Design review of an antibody Fv against a Pedobacter ACT domain-containing protein

A tyrosine near the C-terminus of the target stood out in the starting model, surrounded by heavy-chain side chains and hydrogen-bonded to a glutamate. The target was an ACT domain-containing protein from Pedobacter, and the binder was an antibody Fv. All structures here were predicted, and every verdict on binding was computed from them rather than measured.

Target sequence: MSRYITIISTIIESGSDTGLIALAAAGLQDISEWSIDLEDCDKVIRIVSAKDISNEFCEKLALFGIKASVMQIFDDRYHLM

Starting Fv: VH: QVQLVQSGAEVKKPGASVKVSCKASGYDFAKLVVHWVRQAPGQGLEWMGETLQLIDFETYNEKFKGKATMTRDTSTSTAYMELSSLRSEDTAVYYCTITIVNDDEGVYWGQGTLVTVSS VL: DIVMTQTPLSLSVTPGQPASISCRSSQSLLSDNGNTWLEWYLQKPGQSPKLLIYKVSNRASGVPDRFSGSGSGTDFTLKISRVEAEDVGVYYCFQATGSSSTFGQGTKLEIK

Structure prediction before any mutation:
């Protein structure tokens, strides 16, 4: 089974946006874990998944009004995709 | 040219903890994936987990969750692995080993740290 | 976890003769992007392990061409075309697919 580590920058305007990010992550079965660094100026999200979910995740965030872009995607051996 | 120097051998009693250090030099520490591998006397290699500072990420072998804690200090380019509640079965050589982000063959091993757990 | 099974666990070889070590994984090691993260390591007596082969068949720098790796999916082989005294040690296959990496049990190679 493959592993992807997806690094996403976001624009978070309120604390309620964190709840919407959690909801977006919960809606994708292939995500095994995620975290967000709220102290980082880019509000970086790290997602571990079995498939490349980067487009789907950013689309879910966009439906919630949260701007996000994919910074990097790492494969099993930490190669950049 | 990456070099890894580990802390010295330790003798511990059951129930104690031990913290092994691994100082890296010769490359940007943030881009080093630090793995920990143990080898009990006369036995094979066992992968314990990995950390990567660049993305503040770590993964543990399920066997070692709650037993091992991997940390790092970027200011000293040093990775740490701490084992708690030591038992005689934890007697082993503990290696740190490095792979490099986006590099297939950049693999480096520390010299190993013998941890002996005896009554 | 993906279990890596090596056979044989021990080899005794006359110098100059070939050796072959098999490694089988409990699941396919082919990743979605077409890479197979299968490596071979040699641990010589009293030393830390050293990388021999990465991505199934690529020799690491400084590894003699008598070492070759092959295989796909779940079945992998390390071959030594002519064993030399310096090849003594324990050989490990290693997989880095998914969230957990695993070593095989090791194959001890000795000179007869």
């Amino acid at each position: 089974m493959s592993r992807y580590i997806t690094i996403i920058s976001t624009i978070i305007e309120s604390g309620s946006d964190t709840g919407l990010i959690a909801l977006a992550a919960a809606g994708l079965q292939d995500i095994s874990e995620w975290s967000i660094d709220l102290e980082d100026c880019d509000k970086v999200i790290r997602i571990v998944s079995a498939k490349d979910i980067s487009n789907e995740f950013c689309e879910k965030l966009a439906l919630f009004g949260i701007k996000a872009s994919v910074m990097q995607i790492f494969d099993d051996r930490y190669h950049l995709m | 040219q990456v070099q890894l120097v580990q802390s010295g051998a330790e003798v511990k009693k059951p129930g104690a903890s031990v913290k092994v250090s691994c100082k890296a030099s010769g490359y940007d520490f943030a881009k080093l994936v630090v793995h920990w591998v143990r080898q009990a006397p006369g036995q094979g290699l066992e992968w314990m987990g990995e950390t990567l500072q660049l993305i503040d990420f770590e993964t543990y072998n399920e066997k070692f969750k709650g037993k091992a804690t991997m940390t790092r200090d970027t200011s000293t380019s040093t990775a740490y692995m701490e084992l708690s509640s030591l038992r005689s079965e934890d007697t082993a050589v503990y290696y740190c080993t490095i792979t490099i982000v986006n590099d297939d063959e950049g693999v480096y091993w520390g010299q190993g740290t013998l941890v002996t757990v005896s009554s | 976890d993906i279990v890596m099974t090596q056979t044989p666990l021990s080899l005794s070889v006359t110098p100059g003769q070939p050796a072959s070590i098999s490694c089988r994984s409990s699941q396919s090691l082919l990743s979605d992007n077409g890479n197979t993260w299968l490596e071979w390591y040699l641990q010589k007596p009293g030393q830390s392990p050293k990388l021999l082969i990465y991505k199934v068949s690529n020799r690491a720098s400084g590894v003699p061409d008598r070492f070759s790796g092959s295989g796909s999916g779940t079945d992998f082989t390390l071959k030594i075309s002519r064993v030399e005294a310096e090849d003594v040690g324990v050989y490990y296959c290693f997989q880095a697919t998914g969230s957990s990496s695993t070593f095989g049990q090791g194959t001890k190679l000795e000179i007869k």

Binder residues carry the prefix H: or L: for the heavy or light chain, and residues without a prefix belong to the target. Numbering runs sequentially along each chain and follows no antibody scheme.

At the start, that tyrosine, Tyr78, lay against H:Val33, H:Glu50, H:Leu52 and H:Phe57. In CDR-H2, H:Ile55 and H:Phe57 covered a hydrophobic patch on the target's strands, made of Ile5, Ile7, Val48 and Phe74. The light chain met the target's N-terminus and the stretch around Arg77, which formed a salt bridge with L:Glu39. Each mutant was made from the best design so far, called the reference, and compared with it.

The first mutant carried H:T59Y/H:V101F/L:D32N/L:T97N, and its predicted hold on the target was far looser. In the reference, L:Asp32 of CDR-L1 had hydrogen-bonded to Ser2 and Tyr4, and L:Thr97 had rested on Met1. H:Thr59 had only grazed Arg3, as H:Val101 had Phe74 and Tyr78. The mutant could not be placed reliably on the target. Crowding by the new aromatic rings or weaker hydrogen bonding by a neutral amide might have contributed, but no single edit could be blamed.

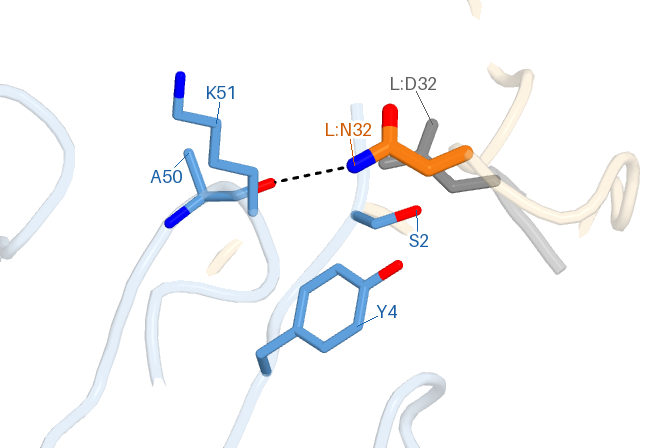
Close-up of L:D32N, with the old side chain in gray, the new one in orange, and target residues Ser2, Tyr4, Ala50 and Lys51 in blue. The close-ups each come from a single predicted structure, whose polar contacts are dashed; a bond that most other predictions lack is treated as absent in the text.

Carrying H:D56A, the Fv was predicted to be a weaker binder than the reference. This CDR-H2 position made only marginal contact with Arg46, whether as aspartate or alanine. Elsewhere, H:Leu52 took over the Phe74 contact from H:Ile55, H:Thr59 gained a hydrogen bond to Arg3, and L:Asp32 lost hydrogen bonds to Ser2 and Tyr4. The local contacts did not explain the result, though the distant changes suggested a shift in how the Fv sat.

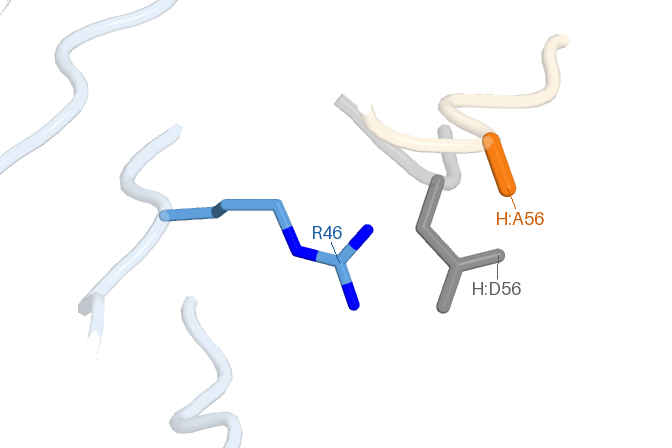
Close-up of H:D56A beside target residue Arg46.

The mutant with H:E50M was expected to bind far less avidly than the reference. H:Glu50 in CDR-H2 had formed a salt bridge with Arg3 and had both touched and hydrogen-bonded to Tyr78. Methionine offered similar reach without a carboxylate, and no dependable bound structure emerged. The loss of those polar interactions was the likely cause.

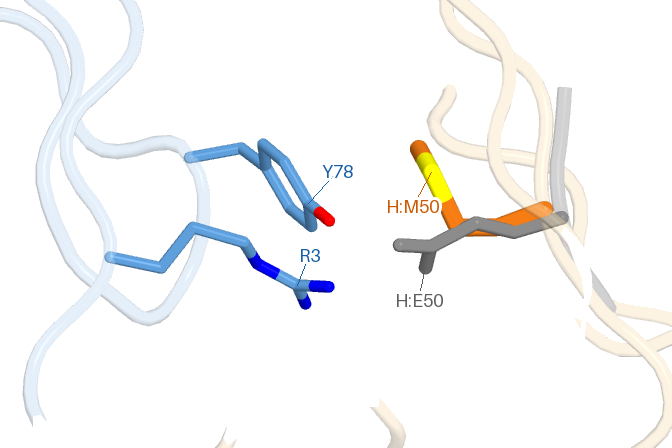
Close-up of H:E50M with target residues Arg3 and Tyr78.

H:T99A, within CDR-H3, disfavored binding in the prediction. The threonine had leaned against Arg77, while the alanine mutant's position on the target remained uncertain. Removing the hydroxyl and methyl groups may have withdrawn support from the arginine or altered the base of the binder's loop.

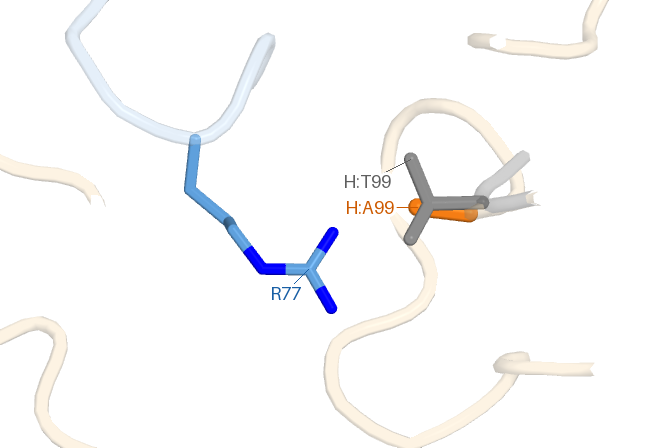
Close-up of H:T99A beside target residue Arg77.

The next edit was L:S99F, and the modelled hold on the target became tighter. The serine in CDR-L3 had scarcely reached Arg3 and Val48, whereas phenylalanine lay against both and extended to Ser32, Ser49 and Ala50. The ring apparently filled unused space at the edge of the hydrophobic patch. H:Asp56 also gained a backbone hydrogen bond to Arg46, and L:Ala96 came against Arg77 as H:Thr99 drew away from it. This mutant became the reference.

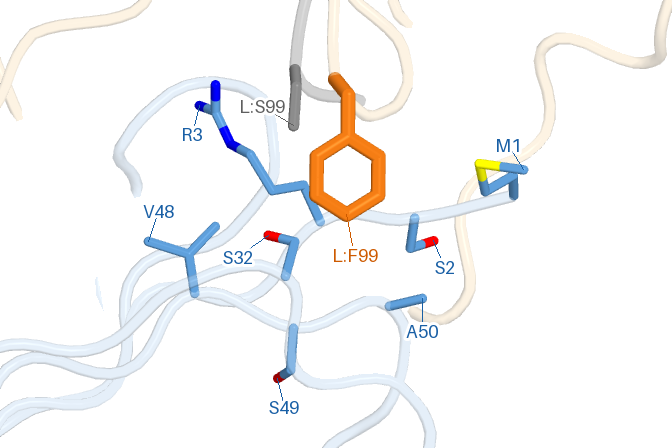
Close-up of L:S99F among target residues Arg3, Ser32, Val48, Ser49 and Ala50.

Carrying H:E50V/H:I55L/H:F57V/L:F94K, the Fv was computed to be a far weaker binder than the reference. No credible complex was obtained. The edits removed the carboxylate that had engaged Arg3 and Tyr78, reshaped the side chain over Ile5, Ile7 and Phe74, and took away the ring that had spanned Ile5, Arg46, Val48 and Tyr78. They also put a positive charge where L:Phe94 had skirted Arg77. Any of these could have hurt, and the earlier methionine mutant made the loss of H:Glu50 a reasonable suspect.

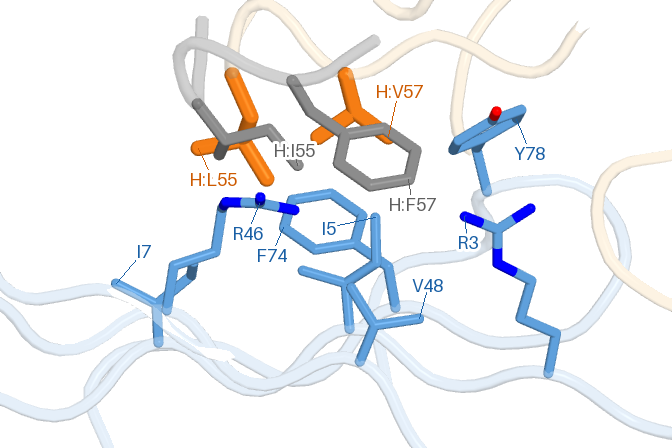
Close-up of H:I55L/H:F57V with target residues Ile5, Ile7, Arg46, Val48, Phe74 and Tyr78.

The mutant with H:V33A/H:I55M/H:T99D/H:D104Y was expected to bind less avidly than the reference. H:Asp99 made a new salt bridge with Arg77, and H:Tyr104 rested against His79 in place of a hydrogen bond. H:Met55 kept Ile5 but exchanged Ile7 and Phe74 for side-chain contact with Arg46 and Val48. Around Tyr78, the smaller H:Ala33 of CDR-H1 fell almost out of reach and H:Glu50 lost both its hydrogen bond and its packing, although H:Val101 moved in. The disturbance there may have outweighed the added salt bridge, but the edits were not tested separately.

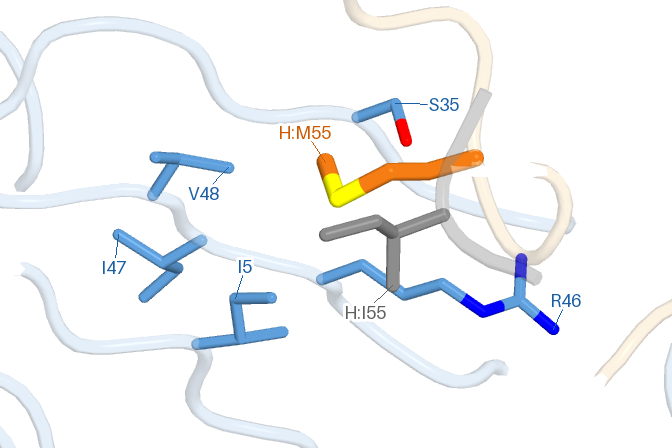
Close-up of H:I55M with target residues Ile5, Ser35, Arg46, Ile47 and Val48, the old binder laid onto the new pose.

L:G98D, within CDR-L3, strongly disfavored predicted binding. The glycine had made a backbone hydrogen bond to Asp76, and the mutant found no well-defined place on the target. Aspartate probably brought bulk and negative charge too close to that acidic residue. The loop may also have needed a backbone shape that glycine adopts most easily.

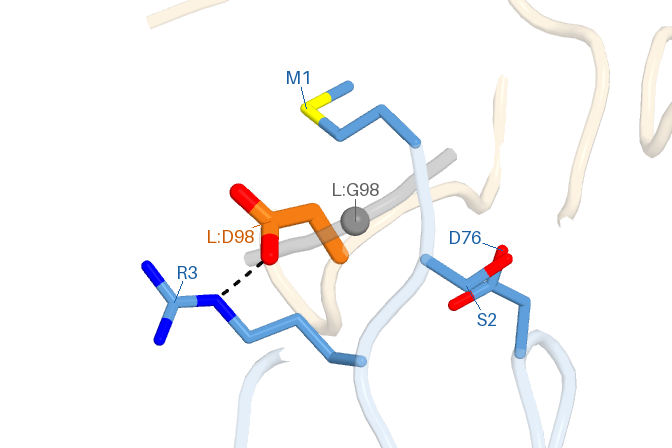
Close-up of L:G98D with target residues Met1, Ser2, Arg3 and Asp76.

With the edit L:D32P, the computed hold on the target was tighter. Proline gave up the aspartate's hydrogen bonds to Ser2 and Tyr4 and instead nestled against Arg3 and Tyr4. L:Leu30 gained a backbone hydrogen bond to Arg3, L:Trp37 now hydrogen-bonded to Asp76, and L:Phe99 exchanged Ala50 for Ser2. A stiffer CDR-L1 may have suited a different arrangement of the target's N-terminus. H:Glu50 lost its salt bridge to Arg3 but stayed on Tyr78, which suggested that the tyrosine was its more important partner. The reference now carried L:D32P/L:S99F.

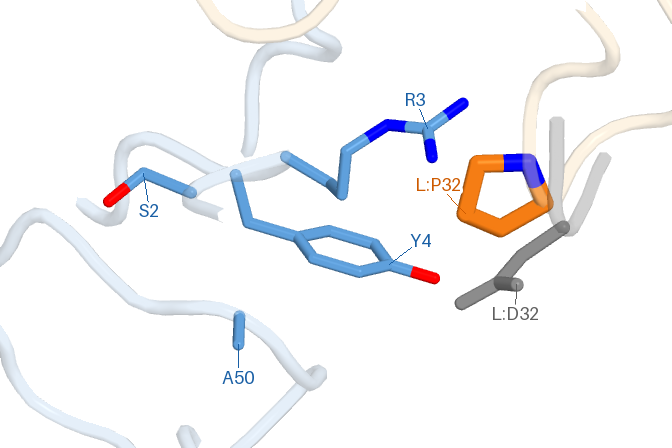
Close-up of L:D32P with target residues Ser2, Arg3, Tyr4 and Ala50.

Carrying H:I55D/H:F57L/H:D103N/H:D104N, the Fv was predicted to be a much weaker binder than the reference. H:Ile55 and H:Phe57 had covered the hydrophobic patch and Tyr78, while H:Asp104 had hydrogen-bonded to His79 and H:Asp103 had just brushed it. The new model was too uncertain to yield contacts. Burying a charge on nonpolar surface while shrinking the neighboring aromatic side chain was a plausible cost, though it could not be separated from the CDR-H3 edits.

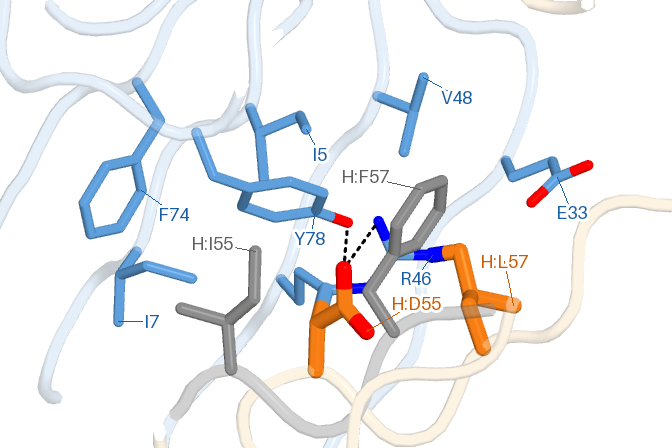
Close-up of H:I55D/H:F57L with target residues Ile5, Ile7, Arg46, Val48, Phe74 and Tyr78.

The mutant with H:L52F/L:S31A/L:P32D/L:F99S was expected to bind far less avidly than the reference. L:Phe99 had by then spread over Ser2 through Ile5, as well as Val48, Asp75, Asp76 and Tyr78, and serine retained only a glancing contact with Arg3. L:Ala31 stayed peripheral, as its predecessor had been. H:Phe52 added contact with Phe74, L:Asp32 regained its backbone hydrogen bond to Ser2, and the H:Glu50 salt bridge returned, but these did not compensate. Undoing both earlier gains probably accounted for much of the decline, although the other edits may have contributed.

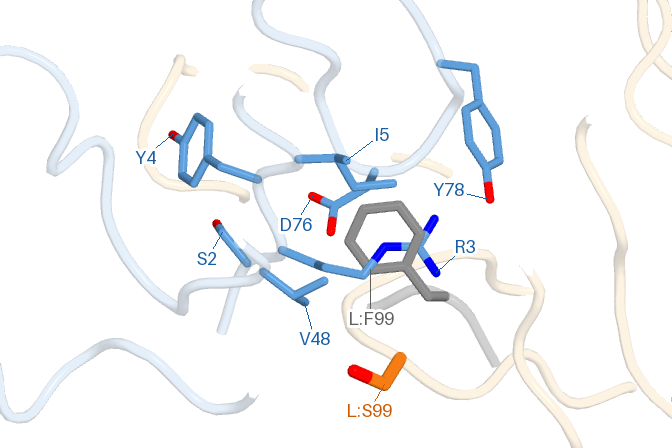
Close-up of L:F99S with target residues Ser2, Arg3, Tyr4, Ile5, Val48, Asp76 and Tyr78.

H:E50L/H:D56E/L:P32R/L:W37K, across CDR-H2 and CDR-L1, heavily disfavored binding in the model. No trustworthy arrangement of the complex was found. Leucine could not reproduce the hydrogen bond from H:Glu50 to Tyr78, and lysine replaced an indole that had engaged Asp76, Arg77 and His79. Arginine, taking the place of the proline beside Arg3, may have introduced charge repulsion, while H:D56E lengthened a residue with a backbone hydrogen bond to Arg46. The share of each edit remained unknown.

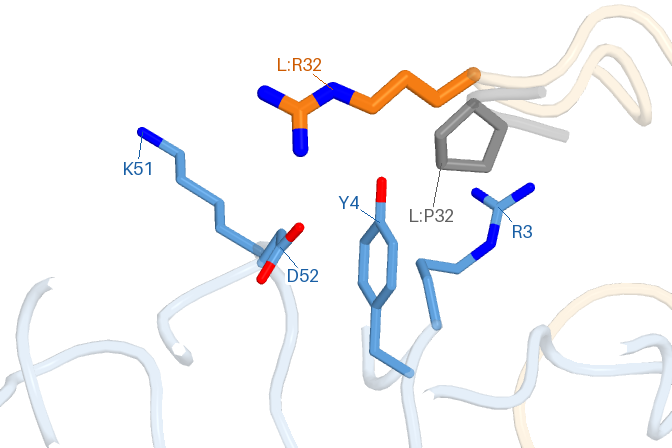
Close-up of L:P32R with target residues Arg3, Tyr4, Lys51 and Asp52, the mutant laid onto the earlier design's pose.

The edits H:E50D/L:S31T/L:F94P/L:G98D left the predicted hold on the target far looser. Again the Fv could not be positioned with any certainty. L:G98D had already been damaging alone and might have sufficed here. In addition, the shorter H:Asp50 may have failed to reach Tyr78, and proline could have distorted the start of CDR-L3. L:Ser31 and L:Phe94 had made only faint contact with the target.

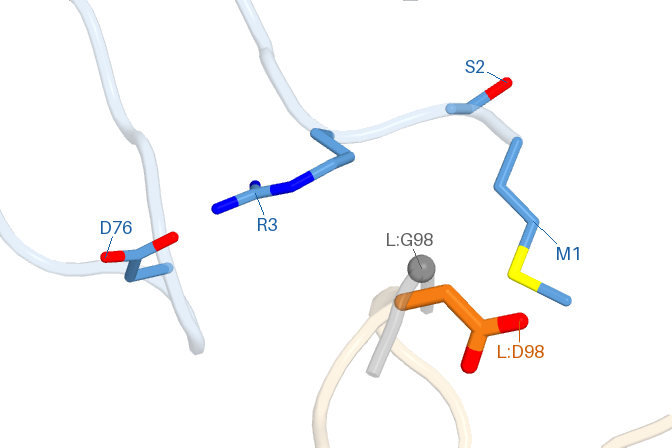
Close-up of the L:G98D edit in this mutant, with target residues Met1, Ser2, Arg3 and Asp76.

Carrying L:W37Y, the Fv was modelled as a weaker binder than the reference. The CDR-L1 tryptophan had hydrogen-bonded to Asp76 and lain against Arg77 and His79. Tyrosine touched Asp76 and Arg77 but lost that hydrogen bond and the His79 contact. Hydrogen bonds from H:Asn102 to Tyr78, H:Asp104 to His79 and L:Leu30 to Arg3 also disappeared, while CDR-H3 gained contacts with Arg77 and Leu80. In this background, the smaller ring seemed to support the target's C-terminal strand less well.

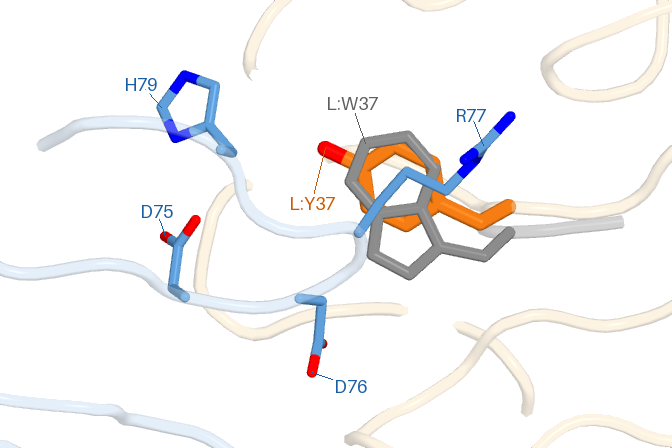
Close-up of L:W37Y with target residues Asp75, Asp76, Arg77 and His79.

The mutant with H:D56N/H:G106A/L:P32D/L:W37Y was expected to bind more avidly than the reference. H:Asn56 kept the backbone hydrogen bond to Arg46, and H:Ala106, like the glycine before it, had no consistent target contact. L:Asp32 restored the hydrogen bonds to Ser2 and Tyr4, and L:Tyr37 again lay against Asp76 and Arg77. H:Glu50 recovered its salt bridge with Arg3 as L:Leu30 released that residue, and H:Thr99 and H:Val101 closed on Arg77 and Phe74, respectively. Since L:W37Y had hurt alone and proline had earlier outperformed L:Asp32, the gain presumably came from the heavy-chain edits or from the combination, and the contacts did not settle which. All four edits were kept.

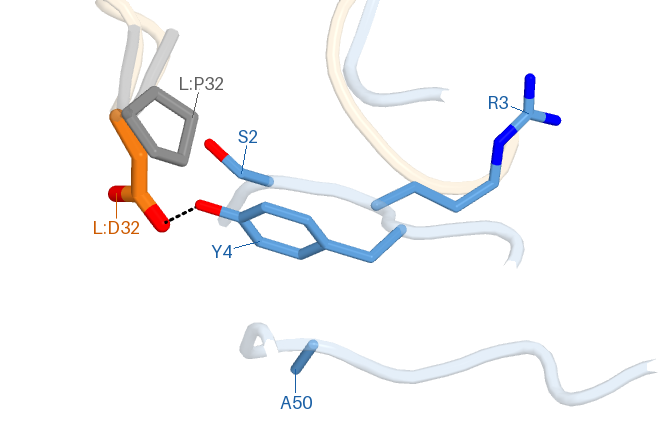
Close-up of L:P32D with target residues Ser2, Arg3, Tyr4 and Ala50.

That mutant was the best design overall, with a confidently modelled interface and far better predicted binding than the starting Fv. Because L:Asp32 had been restored, its net edits were H:D56N/H:G106A/L:W37Y/L:S99F.

Final Fv: VH: QVQLVQSGAEVKKPGASVKVSCKASGYDFAKLVVHWVRQAPGQGLEWMGETLQLINFETYNEKFKGKATMTRDTSTSTAYMELSSLRSEDTAVYYCTITIVNDDEAVYWGQGTLVTVSS VL: DIVMTQTPLSLSVTPGQPASISCRSSQSLLSDNGNTYLEWYLQKPGQSPKLLIYKVSNRASGVPDRFSGSGSGTDFTLKISRVEAEDVGVYYCFQATGFSSTFGQGTKLEIK

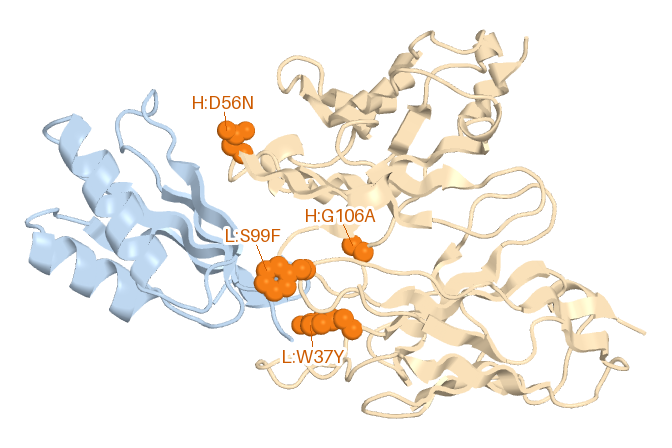
The whole final complex, with the target in pale blue, the binder in pale orange and the side chains that differ from the start as orange spheres.

The predictions favored a binder that enclosed Tyr78 with the nonpolar H:Val33, H:Leu52, H:Phe57 and H:Val101, hydrogen-bonded to it through H:Glu50, and paired with its backbone through H:Asn102. They favored hydrophobic cover for the neighboring strands from H:Ile55 and H:Phe57, extended toward Arg3 and Val48 by a large aromatic side chain, L:Phe99. Around Asp76 and Arg77 they preferred the minimal L:Gly98 and the small, branched H:Thr99. The contacts from L:Glu39 to Arg77 and L:Asn33 to Asp75 were retained but never tested. CDR-L1 allowed more choice, accepting L:Asp32 or L:Pro32 at the target's N-terminus and L:Trp37 or L:Tyr37 beside Arg77, depending on the accompanying edits.

The predictions argued against replacing H:Glu50, putting an acid in place of L:Gly98, or trimming H:Thr99 or H:Asp56 to alanine. On the less direct evidence of combined edits, they also argued against charged or smaller side chains over the hydrophobic patch, and against new positive charges near Arg3 and Arg77.